# Editing a minibinder against a DUF971 protein

The target, a DUF971 domain-containing protein from a Planctomycetota bacterium: MSEERTRPTGLEKVDDATIAITWADGKRLLYPVDRLRAKCPCATCVDEMTGAVLVNYDDVRGTGFKKITPVGNYAFQILFSDGHDTGFFTYRRLRGLGEAWAENAEILKEPDSPPQT

The starting minibinder, 73 residues long: SREREAERYLRLIIRVLRARGYEVLEPLPDADERIASFFAYFRDKNTGEERVLFVAAKSAREAFELFIRRIAQ

Predicted starting complex, target first:
């Protein structure tokens, strides 16, 4: 059961800014690509010595992807539209990000009035 | 050897993509027999829309069927 939460069964492009990953436990999670770019775990984006995040979202807002490649059985490599390609997003990391972003999207989304027009 | 089931399904995927009006893009479609998965980039020749699709299942046949179903989406 916990292995299924970190095993992707599908990935597809939803639109120019968003991909979806379907997991073996049946969850379908959405990933804004520029937010993935801001969360790139590579040594250019995260200081190896301190763990400090070196990338601000405002600096990468609107970044898309050019290519996504599965790597072994554990990660996707993403080539971003700004040429950045050193980020390997493990499936475990992607599951965590996707769940956090889905929860935050529900919190931030304003409910529509139930209009009858 | 007889272990080429995923390769046969990959060739079928490529044929279905082309028959549906898609152009196959780089990196070339690939299969991983260890996790029964397929991966492809392709572009709709009419609209220019580019798509990426990865599927994985317990068997190559199941992954193939899933891939074909997802092409229609």
């Amino acid at each position: 059961m916990s292995e299924e939460r970190t095993r992707p069964t599908g990935l597809e492009k939803v639109d120019d800014a968003t991909i979806a990953i379907t997991w073996a436990d049946g969850k379908r999670l959405l990933y804004p690509v520029d937010r993935l770019r801001a969360k790139c775990p590579c040594a250019t984006c995260v200081d190896e010595m301190t763990g400090a995040v070196l990338v601000n979202y405002d600096d990468v807002r609107g970044t898309g992807f050019k290519k996504i490649t599965p790597v072994g059985n554990y990660a996707f490599q993403i080539l971003f539209s700004d040429g950045h390609d050193t980020g390997f997003f493990t499936y475990r990391r992607l599951r965590g990000l996707g769940e956090a972003w889905a929860e935050n999207a529900e919190i931030l989304k304003e409910p529509d009035s139930p209009p009858q027009t | 050897s007889r272990e080429r089931e995923a390769e046969r399904y990959l060739r079928l995927i490529i044929r279905v993509l082309r028959a549906r009006g898609y152009e196959v893009l780089e990196p070339l479609p690939d299969a991983d027999e260890r996790i029964a998965s397929f991966f492809a980039y392709f572009r709709d020749k009419n609209t220019g829309e580019e798509r990426v699709l990865f599927v994985a299942a317990k068997s190559a046949r199941e992954a193939f069927e899933l891939f074909i179903r997802r092409i229609a989406q």

The site includes the target strand from Thr9 to Lys13, a second stretch from Phe65 to Asn73, and nearby Pro8 and Phe76. Every structure and verdict here comes from computational prediction, not from an experiment.

Each mutant is made from the best design so far, the incumbent, and compared with it. The first incumbent is the starting design, which has no reliable predicted placement on the target. Residues belong to the binder unless marked as the target's.

## Strand 4 and its surroundings

Problem 1. What follows from enlarging two hydrophobic residues on strand 4, Val52→Leu/Phe54→Trp?

Solution. The pair is computed to be strongly favorable, and this mutant becomes the incumbent. A defined complex appears, with backbone hydrogen bonds from Leu52 to target Lys13 and from Trp54 to target Leu11, as in paired β-strands. Leu52 nestles against target Leu11, Phe65 and Ile68, while Trp54 covers target Pro8, Thr9, Gly10, Leu11, Pro70 and Phe76. The larger side chains probably fill this mostly nonpolar surface better, though their contributions cannot be separated.

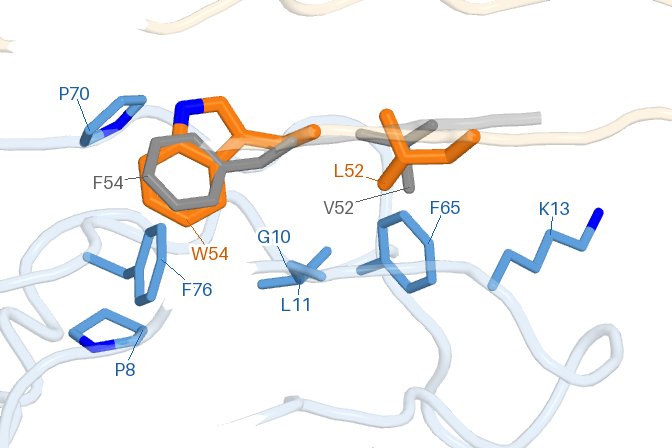
Val52→Leu/Phe54→Trp, with old side chains gray, new ones orange, and target residues including Leu11, Phe65 and Phe76 blue. In every panel, a dashed line is a polar contact in that particular model; only those that persist from model to model count as bonds in the text.

Problem 2. How does Leu53→Tyr/Ala56→Gly, on the same strand, fare?

Solution. It is computed to be strongly unfavorable. Tyr53 rests against target Glu12, which leucine only grazed, and Gly56 keeps the backbone bond to target Thr9. Phe39 gains contact with target Ile68, but Tyr41 loses its hydrogen bond to that residue, and Leu52 leaves target Leu11. Glycine's flexibility may loosen the strand.

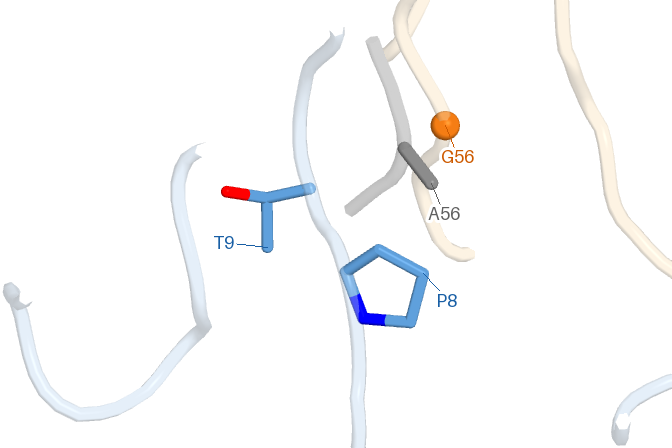
Ala56→Gly beside target Pro8 and Thr9.

Problem 3. What happens with Ile35→Thr/Leu52→Glu, in a loop and strand 4 respectively?

Solution. The computed effect is very unfavorable. No dependable pose remains, whereas Ile35 previously met target Asn73 and Leu52 occupied a hydrophobic patch. Burying glutamate's charge there would probably be costly.

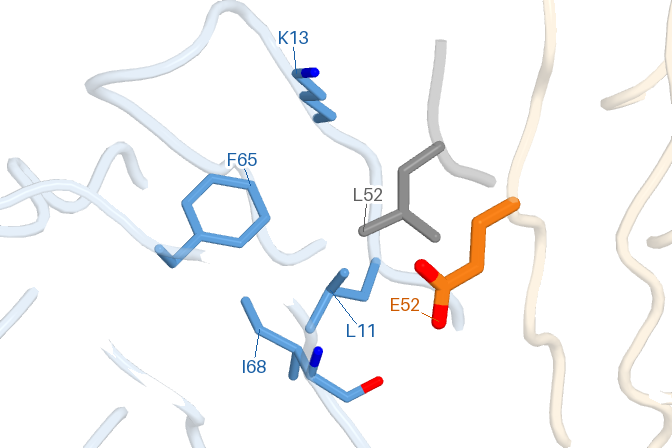
Leu52→Glu with target Leu11, Lys13, Phe65 and Ile68.

Problem 4. And Leu52→Asn/Ala56→Gly, which adds no charge?

Solution. This too is computed to be strongly unfavorable, and the binder's placement becomes uncertain. Mutant 2 kept a pose with Gly56, so suspicion falls on polar asparagine as a poor match for target Leu11, Phe65 and Ile68.

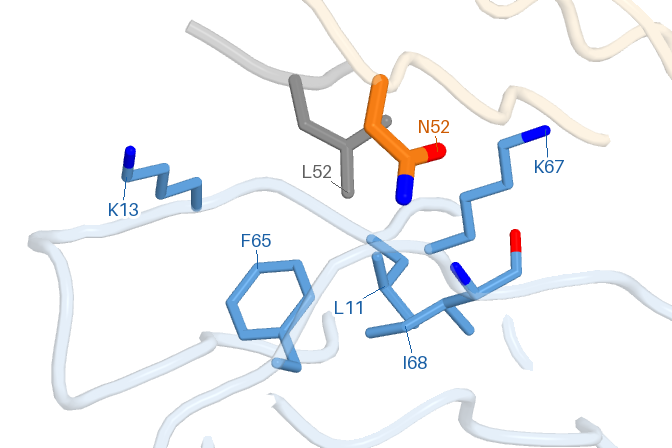
Leu52→Asn with target Leu11, Phe65 and Ile68.

Problem 5. What does Tyr41→Leu/Leu53→Arg do across strands 3 and 4?

Solution. The result is computed to be highly unfavorable, with no trustworthy pose. Tyr41 lay against target Lys67 and hydrogen-bonded to the backbone of target Ile68. Leucine's side chain cannot make that bond, although Arg53 may share the responsibility.

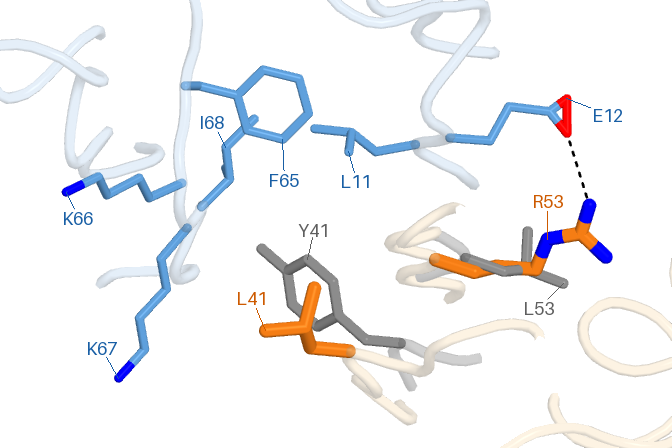
Tyr41→Leu/Leu53→Arg with target Glu12, Lys67 and Ile68.

Problem 6. On the same two strands, how does Phe39→Leu/Leu53→Lys compare?

Solution. It is computed to be much less favorable. Salt bridges form from Lys53 to target Glu12 and from Glu26 to target Lys67, and Leu39 brushes target Ile68 and Pro70 where phenylalanine had no steady contact. However, Ile35 loses target Asn73. Exposed salt bridges often yield little because water competes for the charges, but the contacts do not fully explain the drop.

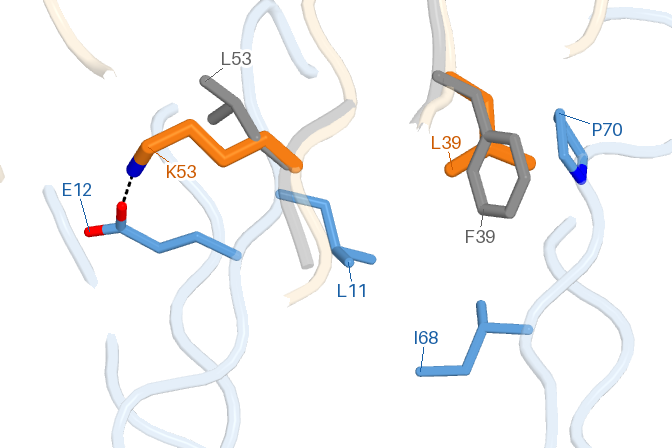
Phe39→Leu/Leu53→Lys with target Leu11, Glu12, Ile68 and Pro70.

Problem 7. Ile35→Val/Trp54→Phe shrinks two hydrophobic side chains. What results?

Solution. The edits are computed to be strongly unfavorable. Val35 still meets target Asn73, and Phe54 keeps the backbone bond, but its smaller ring no longer reaches target Pro8 and Thr9. That lost coverage is the likelier cause.

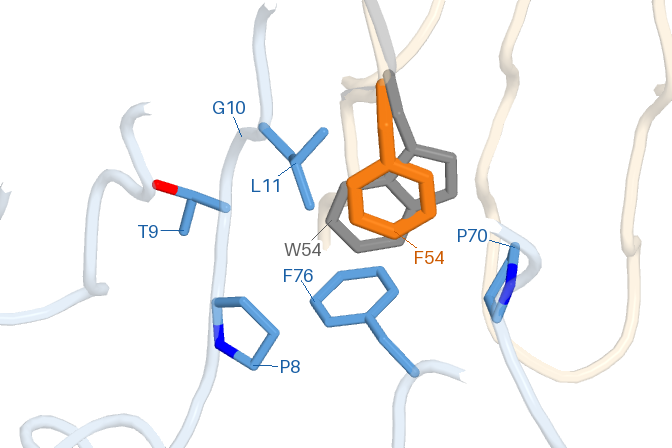
Trp54→Phe with target Pro8, Thr9, Pro70 and Phe76.

## The C-terminal region and the strands

Problem 8. What is the effect of Arg70→Met/Gln73→Thr, in helix 2 and the tail?

Solution. The computed outcome is very unfavorable. Arg70 lightly touched target Gly10, Glu12 and Thr22, whereas Met70 and Thr73 only skim target Glu12. Tyr41 also loses its bond to target Ile68, suggesting an indirect shift in the interface.

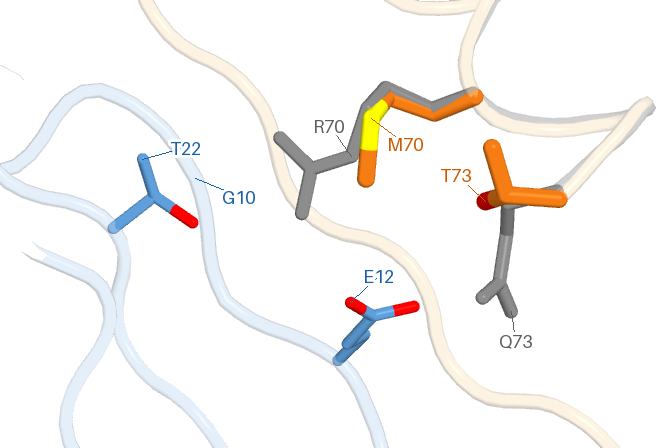
Arg70→Met/Gln73→Thr with target Gly10, Glu12 and Thr22.

Problem 9. What if strand 4 takes Leu52→Phe/Trp54→Phe?

Solution. This is computed to be strongly unfavorable, leaving no well-defined complex. Both positions stay hydrophobic, so size and shape appear to matter as well.

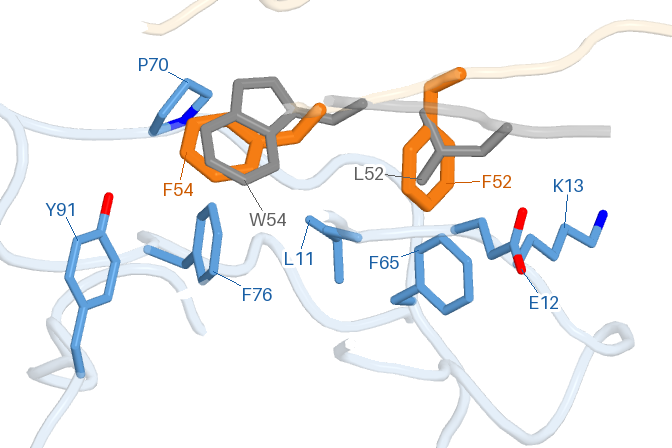
Leu52→Phe/Trp54→Phe with target Leu11, Phe65, Pro70 and Phe76.

Problem 10. How does Trp54→Ser/Gln73→Asn turn out?

Solution. It is computed to be highly unfavorable, and the pose is no longer reliable. Gln73 had no lasting target contact, so the probable cause is trading the broad indole ring for a small polar group.

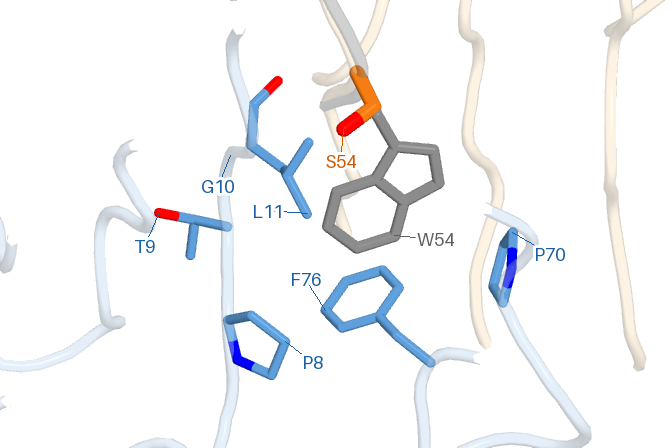
Trp54→Ser laid onto the incumbent's pose, with target Pro8, Leu11, Pro70 and Phe76.

Problem 11. Glu50→Arg/Leu52→Lys makes strand 4 more positive. With what effect?

Solution. A strongly unfavorable one is computed, without a settled pose. Lysine brings charge to leucine's nonpolar patch, and Arg50 might repel target Lys13, which Glu50 grazed.

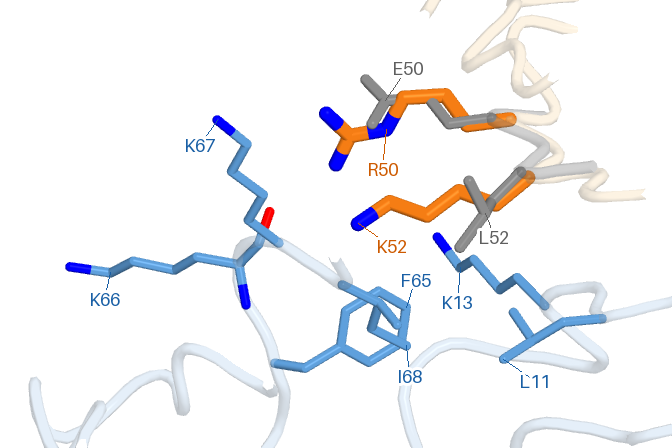
Glu50→Arg/Leu52→Lys laid onto the incumbent's pose, with target Leu11, Lys13 and Phe65.

Problem 12. What about Val55→Thr/Leu66→Tyr, in strand 4 and helix 2?

Solution. The mutant is computed to be far less favorable. Both positions keep their faint contacts around target Thr9, but Ile35 loses target Asn73 and Lys58 approaches the like-charged target Arg7. The penalty may arise from these indirect changes.

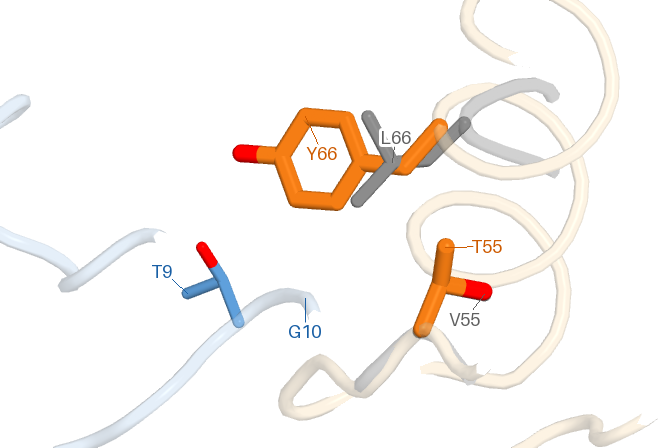
Val55→Thr/Leu66→Tyr with target Thr9 and Gly10.

## Strand 3 and the rest of the binding face

Problem 13. How does Tyr41→Met/Val55→Ser perform?

Solution. It is computed to be very unfavorable, and the binder cannot be placed with confidence. Methionine lacks tyrosine's hydroxyl for bonding to target Ile68, and serine favors strands less than valine does. Either could contribute.

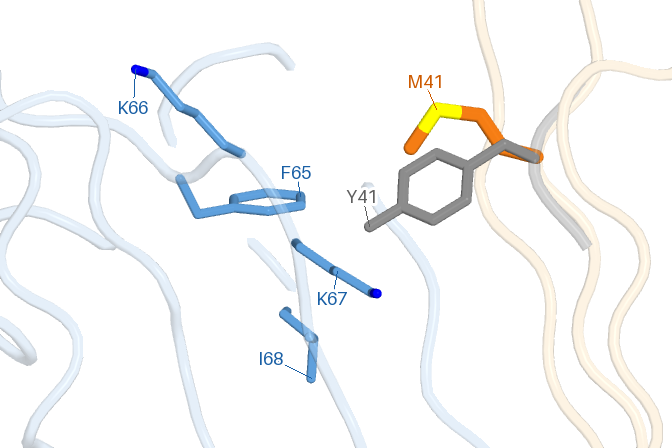
Tyr41→Met laid onto the incumbent's pose, with target Phe65 through Ile68.

Problem 14. What comes of Leu12→Arg/Phe39→Met, in helix 1 and strand 3?

Solution. The pair is computed to be favorable, and both edits pass into the new incumbent. Met39 settles against target Pro70, where Phe39 had no steady contact, while position 12 makes none before or after. Flexible methionine plausibly reaches a surface that the rigid ring misses, though no mutant isolates it.

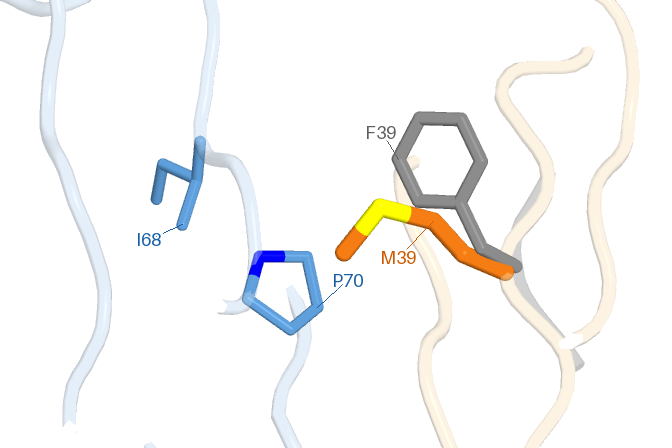
Phe39→Met with target Ile68 and Pro70.

Problem 15. How does this incumbent respond to Tyr41→Phe/Arg70→Gly?

Solution. The response is computed to be strongly unfavorable. Removing the hydroxyl removes the bond to target Ile68, and Gly70 gives up light contacts with target Gly10 and Thr22. The missing bond may matter, but glycine could also weaken helix 2.

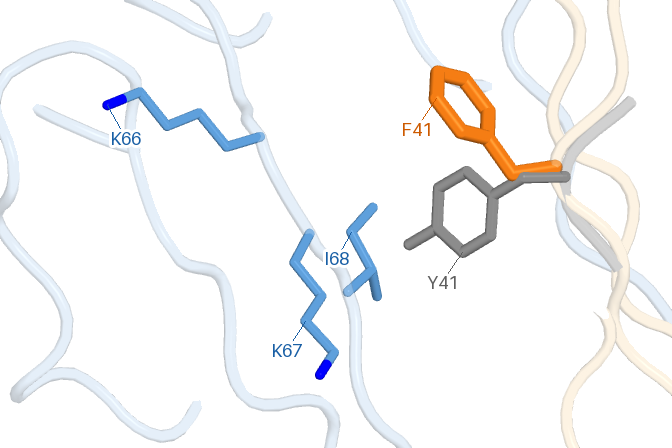
Tyr41→Phe with target Lys66, Lys67 and Ile68.

Problem 16. What does Glu3→Gln/Val55→Gln do in helix 1 and strand 4?

Solution. It is computed to be unfavorable. Position 3 still has no steady target contact, and Gln55 skims target Thr9 and Gly10 as valine did. Arg70 now lies near target Arg28, a possible source of repulsion.

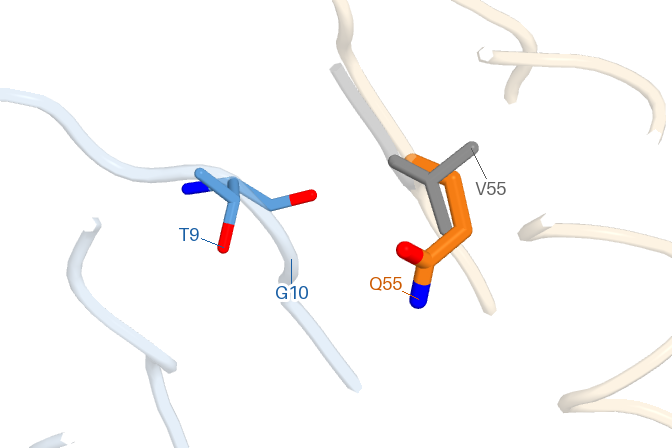
Val55→Gln beside target Thr9 and Gly10.

Problem 17. Where does Tyr41→Gln/Ala60→Pro, in strand 3 and helix 2, stand?

Solution. The computed change is unfavorable. Gln41 merely brushes target Lys66 instead of bonding to target Ile68, although Met39 gains contact with the latter. Position 60 stays clear of the target, so the lost bond or an effect of proline on the helix may be responsible.

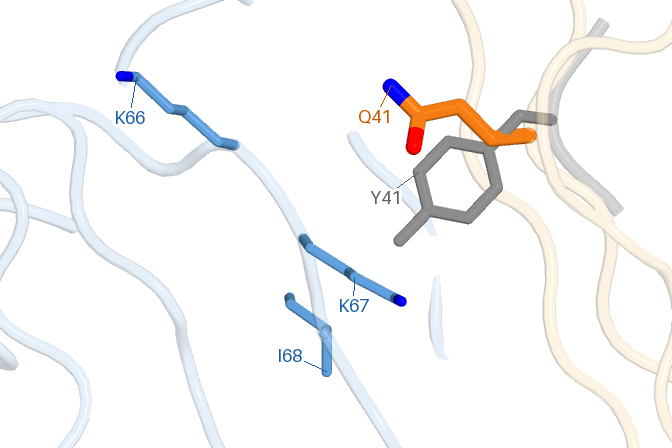
Tyr41→Gln with target Lys66, Lys67 and Ile68.

Problem 18. What happens with Met39→Arg/Arg70→Ile?

Solution. Together they are computed to be strongly unfavorable. Arg39 hydrogen-bonds to target Thr69 and the backbone of target Ile68 but abandons target Pro70, while Ile70 loses arginine's light contacts. The new polar bonds apparently fail to repay these losses.

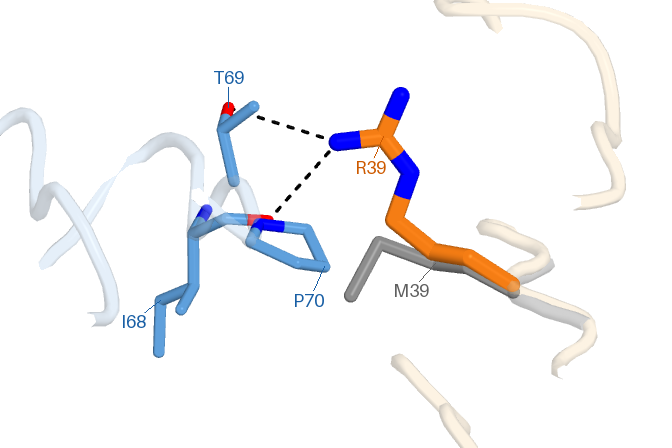
Met39→Arg with target Ile68, Thr69 and Pro70.

Problem 19. How does Leu52→Phe/Arg70→Ala fare?

Solution. It is computed to be unfavorable. Phe52 retains target Leu11, Ile68 and the backbone bond to target Lys13, but loses target Phe65. Ala70 has no steady contact. The ring may fit less well than leucine, though removing Arg70 clouds the comparison.

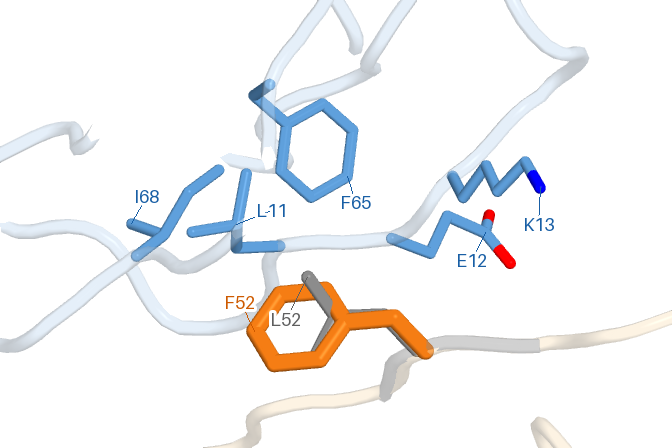
Leu52→Phe with target Leu11, Lys13, Phe65 and Ile68.

## The whole interface

The best design is mutant 14, carrying Leu12→Arg/Phe39→Met/Val52→Leu/Phe54→Trp. It is computed to be far more favorable than the start, with a confidently predicted interface.

Its sequence: SREREAERYLRRIIRVLRARGYEVLEPLPDADERIASFMAYFRDKNTGEERLLWVAAKSAREAFELFIRRIAQ

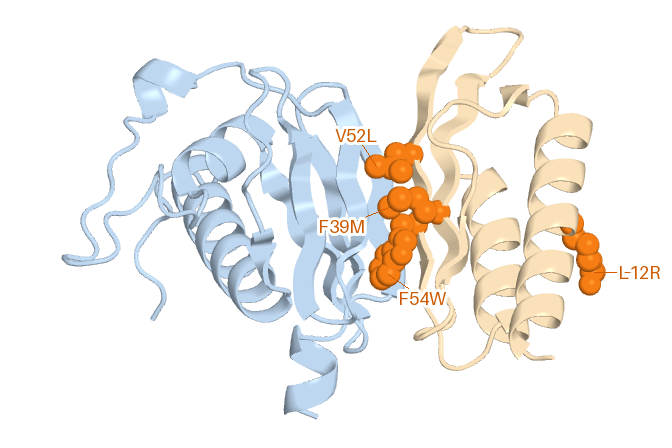
The final complex, with the target pale blue, the binder pale orange, and side chains that differ from the start as orange spheres.

The predictions favor a binder strand whose positions 52, 54 and 56 pair through the backbone with target Lys13, Leu11 and Thr9. They prefer leucine at 52, against target Leu11, Phe65 and Ile68, and tryptophan at 54, spanning target Pro8, Pro70 and Phe76. Alongside, they favor flexible, nonpolar Met39 on target Pro70 and the Tyr41 hydroxyl at the backbone of target Ile68. The loop residues Pro27 and Ile35 complete the interface against target Lys67 and Asn73.

Because the edits come in pairs, these individual preferences are inferences. The predictions argue against polar or charged residues at 52, smaller ones at 54, polar ones at 55, glycine at 56, and replacing Tyr41 or Arg70. They also discourage giving up packing in exchange for extra salt bridges or hydrogen bonds.